# Shaping a minibinder against the helix and strand edge of FtsQ/DivIB

A proline, set partway along a target helix and flanked by two arginines a turn or two away, was the landmark of this site. The target was the cell division protein FtsQ/DivIB from Nocardia beijingensis, possibly just one domain of it. All structures and outcomes here were computed, and none came from a binding experiment.

Target sequence: MRTVRIEGAVAVPEQQVRDVLEIPSGRSIFRIDTNAVARRVASIPKVRTARVQRVFPATVRVTVVERTAVLFYDSQDGAHLLDADGVEFAVEPTPIGVPKLITDHPGGADPVTRAAVSVLAIVPPALAVQVSEVAARSISDISLNLKDGRTVLWGGSDDAERKAAVVLPLLTRPGTVFDVSSPNLVTVK

Starting 66-residue minibinder: MSKKPSNGGEGDSTYTWEDLLKLFKEMFREAESSSASSRRARRELRRQLAIFLDLAKEQEARRRRQ

Here is the predicted structure of the unmutated complex.
């Protein structure tokens, strides 16, 4: 192997990707275990997936898909970033344009945290862009605080399609609290 | 012989799927008549309305079987 080409590394420095490849200098590309190399690259916390391809005669191409924050929670050491899979992958200064999770015991292993991420994945994009905070008291008591001060009471992950179908027309009504937790009979205050 | 309206609490409004269908139709009508509304936004509204109608039919069918 003579050349390594790295694609998709924006937030992850390319040198960090190179450092985990562990490919011996001068090894034939036919003797590289590309699955093992891909697994090492994917062990980088900000890397969601990695693909490693042989490119004849002496190139290895590494394609990285990075994790994107969809939610964060505050801690003493900074903002803990969560991706769409519910994976906690970084601690950074408070991100811009990412909603804040408010829950008692936040973390990637916390079922309530995972439920909050799941709700964000299923709300219509037109609602998702308006959310500033996700308040999660339990897996069945999740609320969306909007940037304009309105609140959507979502409830749990049950009936997700029905809740998603009713929430946009309901939001055209005047009011401050929009309850879609029982989607067969929704309310506005 | 009509009974008193069963409006819940102070300022609360309750919406059925039929009520929400009317609101969807208003949203679509306004998007169609607005020169500022994009083709993409109107296409998304049509998609969402189709999903809503499919779910409303499923809900009605379930109610009739009981």
């Amino acid at each position: 192997m003579r050349t390594v080409r790295i694609e998709g590394a924006v937030a992850v420095p390319e040198q960090q990707v190179r450092d985990v490849l562990e490919i011996p200098s001068g090894r034939s590309i036919f003797r590289i275990d590309t699955n093992a190399v891909a697994r090492r690259v994917a062990s980088i916390p900000k890397v969601r997936t990695a693909r490693v391809q042989r490119v004849f005669p002496a190139t290895v191409r590494v394609t990285v898909v990075e994790r994107t924050a969809v939610l964060f929670y505050d801690s003493q050491d900074g903002a803990h970033l969560l991706d769409a899979d519910g994976v906690e992958f970084a601690v950074e200064p408070t991100p811009i344009g990412v909603p804040k999770l408010i829950t008692d015991h936040p973390g990637g292993a916390d079922p309530v945290t995972r439920a909050a991420v799941s709700v964000l994945a299923i709300v219509p994009p037109a609602l998702a862009v308006q959310v500033s905070e996700v308040a999660a008291r339990s897996i069945s008591d999740i609320s969306l605080n909007l940037k304009d001060g309105r609140t959507v009471l979502w409830g749990g992950s049950d009936d997700a399609e029905r809740k998603a179908a009713v929430v946009l027309p309901l939001l055209t009504r005047p009011g401050t609290v929009f309850d879609v937790s029982s989607p067969n009979l929704v309310t506005v205050k | 012989m009509s009974k008193k309206p069963s409006n819940g609490g102070e300022g609360d409004s309750t919406y059925t799927w039929e009520d929400l269908l009317k609101l969807f139709k208003e949203m679509f009508r306004e998007a169609e008549s607005s020169s500022a509304s994009s083709r993409r936004a109107r296409r998304e509204l049509r998609r969402q309305l189709a999903i809503f109608l499919d779910l409303a039919k499923e809900q009605e069918a379930r109610r009739r079987r009981q």

Residues numbered above 100 belong to the target, and all others to the binder. The proline, P169, shared a greasy surface with A165, V166, L168 and L170, bordered by E161 and R162 at one end and R173 at the other. A binder strand paired with the target strand at V186 and V188, while two binder helices covered the greasy surface. Each variant was compared with the parent, the best design up to that point.

## The second helix and the strand

L55Y+Q59V+R62E underperformed the parent in silico. L55 had rested against E161 and R162, Q59 had hydrogen-bonded to R162, and R62 had sat near that same positive charge. Glutamate should suit such a neighbor, but valine cannot make the side-chain hydrogen bond and tyrosine needs more room. No reliable pose emerged to separate these effects.

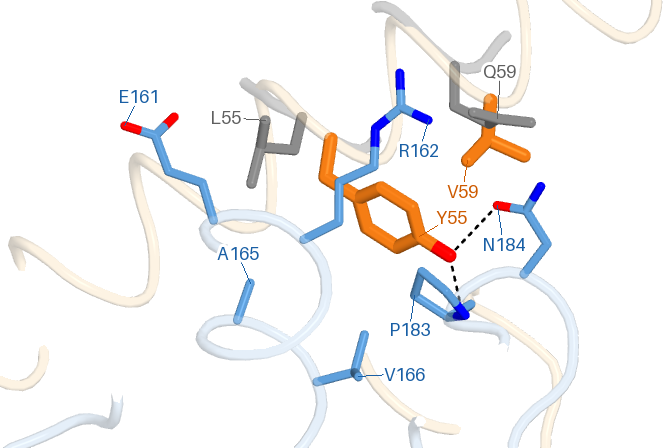
L55Y and Q59V near E161 and R162, with old side chains in gray, new ones in orange and target residues in blue. Dashes in these pictures mark polar contacts in a single prediction; the description keeps to bonds found in a majority of the models.

Y15I+L23H+L55T underperformed by a wide margin. Y15 had lain against L170, R173 and V188 while its backbone paired with V186, and L23 had covered P169 and R173. The complex could not be placed with confidence, plausibly because smaller or more polar side chains replaced several packing residues at once.

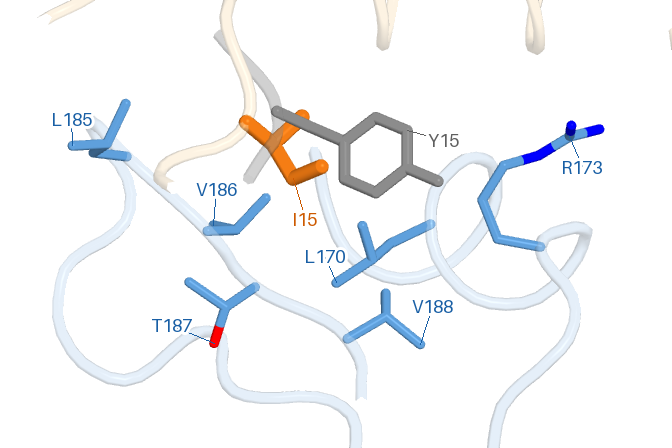
Y15I near L170, R173, V186 and V188, with the variant laid onto the parent's pose.

T14A+M27L+Q59H also fell far below the parent. T14 had touched L185 and T187, and M27 had reached L168, P169 and T172. Histidine may not reproduce glutamine's hydrogen bond to R162, but with the pose uncertain, no single mutation could be blamed.

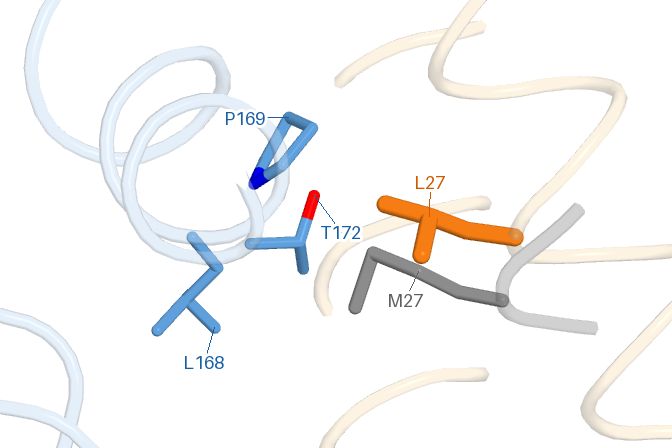
M27L beside L168, P169 and T172.

With Y15L+L55F+Q59L, the design underperformed heavily and again lacked a dependable pose. All the replacements were hydrophobic, yet they removed the ring at 15 and the amide facing R162. Shape and polar partners probably mattered more than greasiness alone.

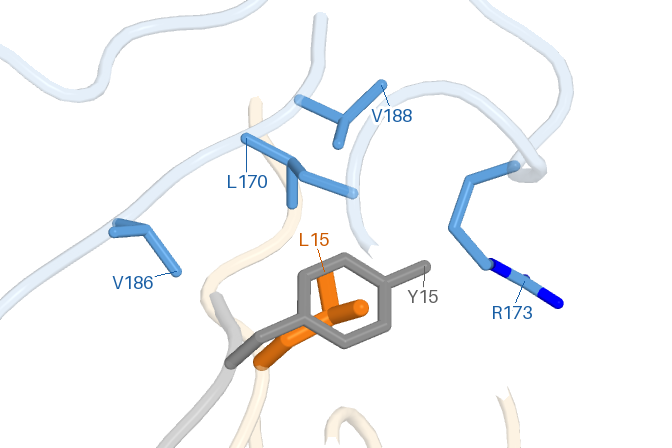
Y15L among L170, R173, V186 and V188.

## The charged rim and the middle of the helix

D12R+D54R outperformed the parent in silico and took its place. D54 had made no lasting contact, whereas R54 formed a salt bridge with E161. Position 12 shifted from touching K189 to packing on T187, although its new positive charge lay near K189. The salt bridge was the likelier source of the gain, but neither mutation was tested alone.

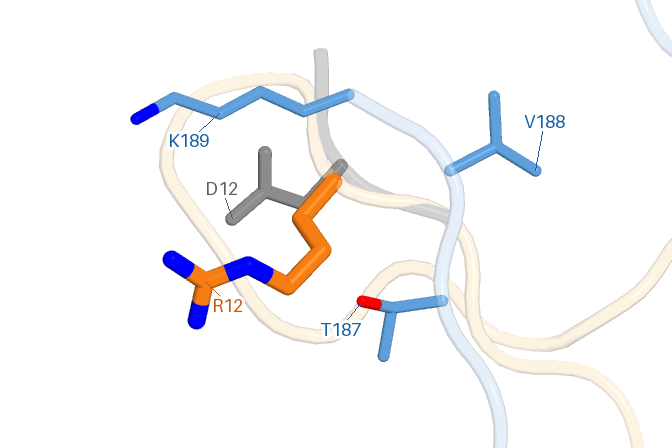
D12R beside T187, V188 and K189.

F24L+L55I underperformed this new parent. F24 had packed on P169, and the smaller leucine no longer held that contact. I55 still met E161 and R162, but Q59 lost its hydrogen bond to R162 and L20 lost touch with V186. Aromatic rings stack well on proline, which may explain part of the decline.

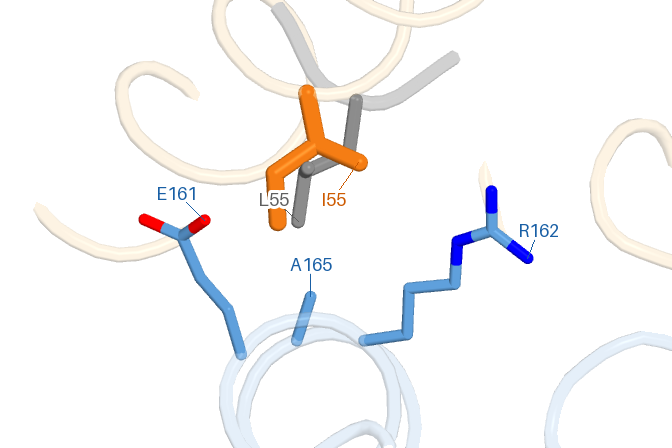
L55I next to E161, R162 and A165.

F24W+A56L+R62A outperformed the parent and was carried forward. W24 kept the packing on P169 and added a hydrogen bond to the backbone of A165. A helical proline has no amide hydrogen for the carbonyl four residues earlier, so that oxygen was presumably free to accept the indole NH. R62A removed a like charge near R162, while position 56 made no steady target contact before or after. Any of these mutations could have contributed.

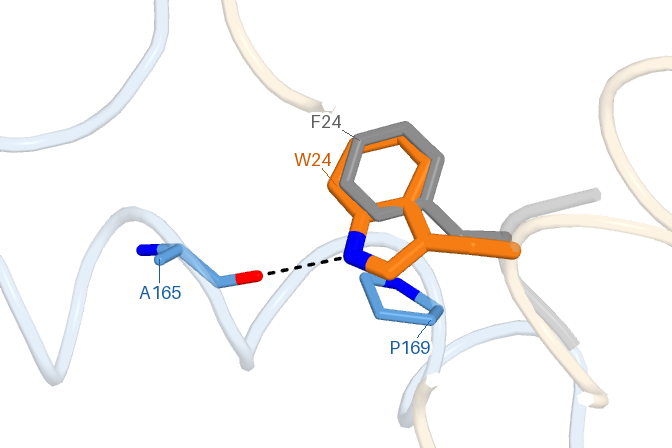
F24W against A165 and P169.

Q48M+R54A+L55S underperformed badly. Q48 had only grazed P124 and A164, while M48 packed on A164, and I51 gained contact with A165. However, A54 gave up the salt bridge, S55 touched R162 without reaching E161, and W17 slipped off R162. Uncovering the charged end of the helix seemed to cost more than the new packing supplied.

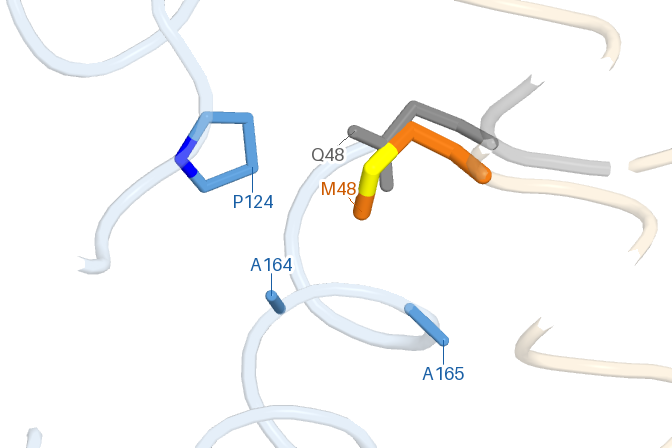
Q48M near P124, A164 and A165.

## The hydrophobic core

R12K+L20Q+L55I came out far behind the parent. K12 still packed on T187, and I55 on E161 and R162. L20 had nestled among V166, P169, L170 and V186, but glutamine retained only the valines. W17 also lost its hydrogen bond to the P183 backbone. A polar amide was probably a poor match for this oily hollow.

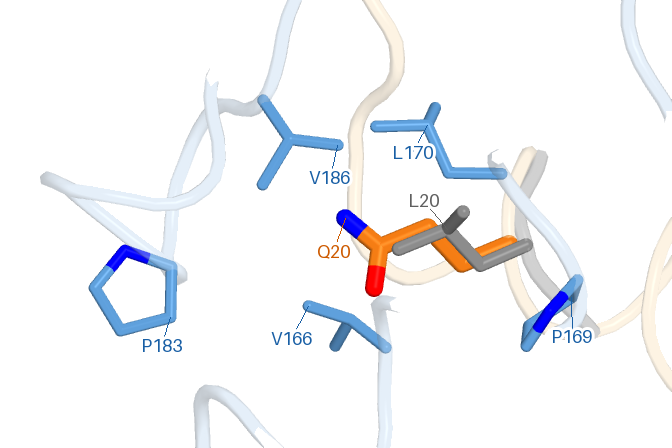
L20Q among V166, P169, L170 and V186.

L20P+L23W+L55Q likewise underperformed severely, leaving no trustworthy pose. Proline at 20 would be expected to distort the binder's first helix and vacate much of the hollow. Extra bulk at 23, over P169 and R173, and a polar residue at 55 may have compounded that.

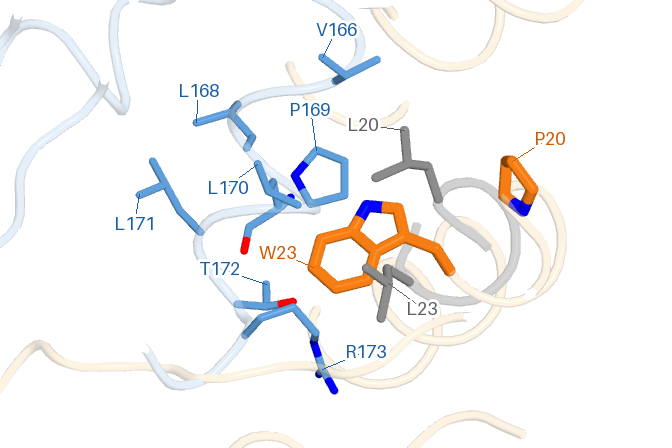
L20P and L23W near V166, P169, L170 and R173, with the variant laid onto the parent's pose.

L20F+L55V produced another large drop in silico. F20 touched the same residues as leucine, and V55 even added A165. Yet W17 lost its bond to P183, I51 left E161, and E58 ended up near the like charge of E161. The altered shapes may have nudged the binder out of its fit despite preserving local contacts.

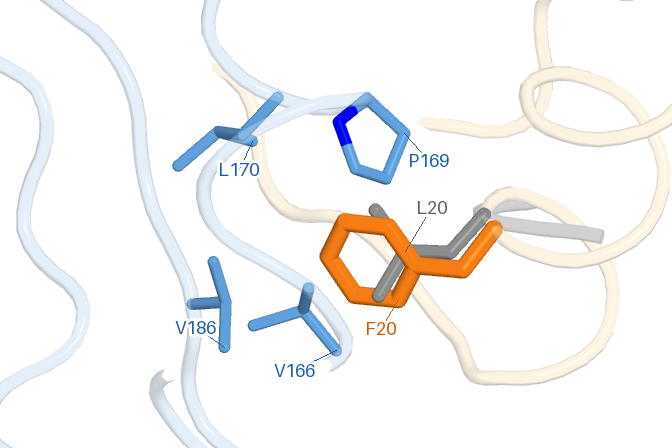
L20F among V166, P169, L170 and V186.

## The strand edge and the first helix

S13H+Y15M+W24F underperformed the parent. Backbone pairing with V188 and V186 survived, as it need not depend on side-chain identity. M15 kept L170 and R173 but missed V188, and F24 stayed on P169 without the hydrogen bond to A165. Both losses were consistent with a preference for the parent's larger aromatic residues.

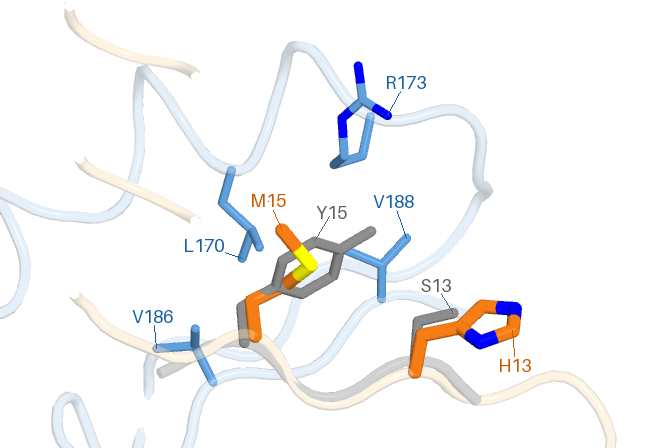
S13H and Y15M near L170, R173, V186 and V188.

S13T+T14A+M27L outperformed the parent in silico and replaced it. T13 kept the backbone bond to V188. A14 held L185 but released T187, and L27 held L168 and T172 but released P169, so the contacts did not explain the gain. Threonine's preference for strands and leucine's lower flexibility might have helped. T14A and M27L had fared poorly alongside Q59H, which cast suspicion on that histidine, although the parent also differed.

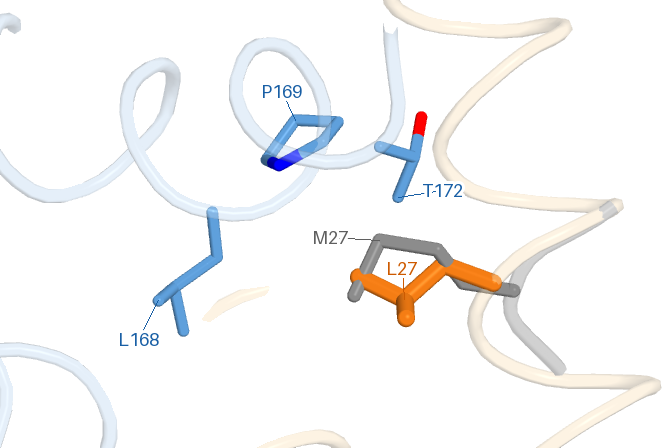
M27L alongside L168, P169 and T172.

L23E+I51K+F52M underperformed sharply. E23 formed a salt bridge with R173 but abandoned P169, and the existing E26 bridge to R173 disappeared. I51 had packed on E161 and F52 on A165 and V166, whereas their replacements only brushed the target. W17 gained A165, but W24 lost its hydrogen bond there and L20 lost V186. The variant apparently traded one salt bridge for another while sacrificing packing.

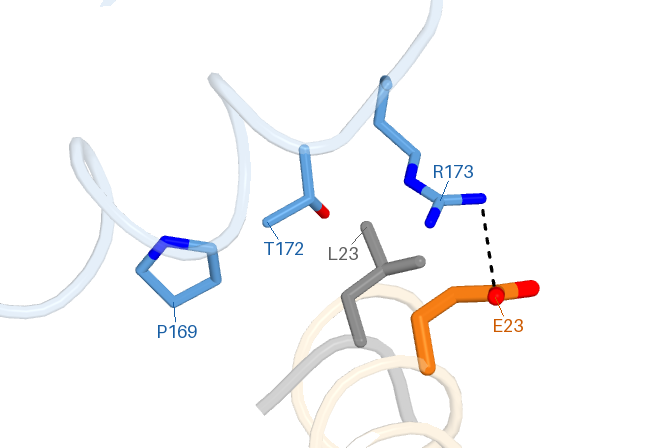
L23E near P169, T172 and R173.

R12L+A14V+F52I finished well below the parent, a large loss in silico. L12 added K189 to its contact with T187, V14 stayed on L185, and I52 kept A165 but no longer reached V166. Y15 gained packing on V186 and L27 on P169, yet W17 lost both N184 and its bond to P183, and L20 left L170. Removing the ring at 52 may have loosened the core.

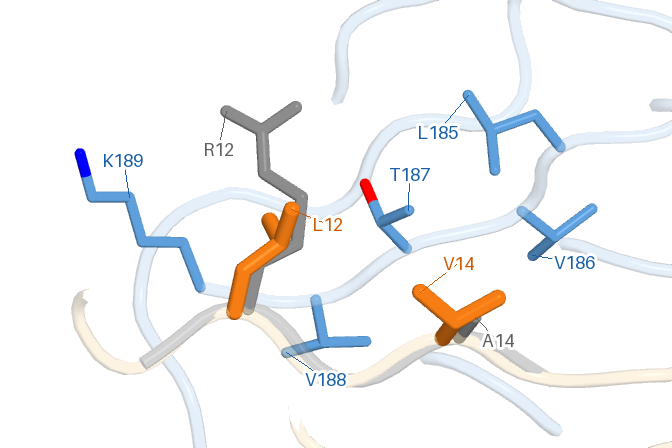
R12L and A14V along L185, T187 and K189.

## What the site favored

The best design came from the S13T+T14A+M27L variant and also carried D12R+D54R and F24W+A56L+R62A. It far outperformed the starting design in silico, with a confidently predicted interface.

Final sequence: MSKKPSNGGEGRTAYTWEDLLKLWKELFREAESSSASSRRARRELRRQLAIFLRLLKEQEAARRRQ

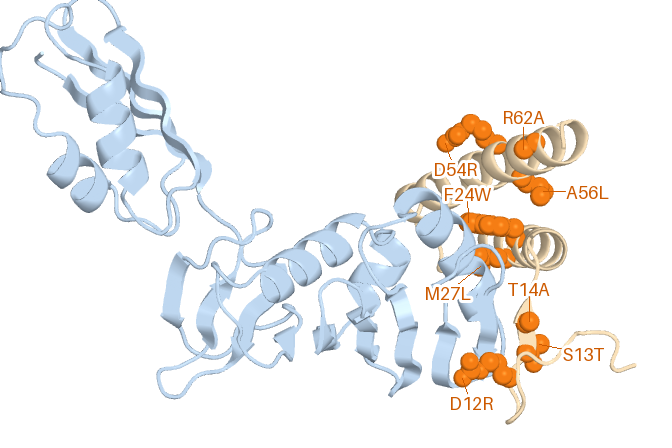
The final complex, with the target in pale blue, the binder in pale orange and side chains that differ from the start as orange spheres.

The predictions favored a binder strand paired with V186 and V188, with tyrosine at 15 spanning L170, R173 and V188. Over the helix, they favored leucines at 20 and 23, phenylalanine at 52 on A165 and V166, and tryptophan at 24, covering P169 while bonding to A165. W17 was never mutated, but its bond to P183 vanished in several strongly disfavored variants.

At the rim, the preferred arrangement placed R54 against E161, E26 against R173 and Q59 against R162, with no arginine at 62. Leucine looked safest at 55, since every variant replacing it underperformed, though always with other mutations present.

The computed results argued against polar, bulky or helix-breaking residues at 20, against removing the rings at 15, 24 and 52, and against replacing Q59. For predicted binding, a new contact at the edge seemed a poor trade whenever it came with disturbed core packing.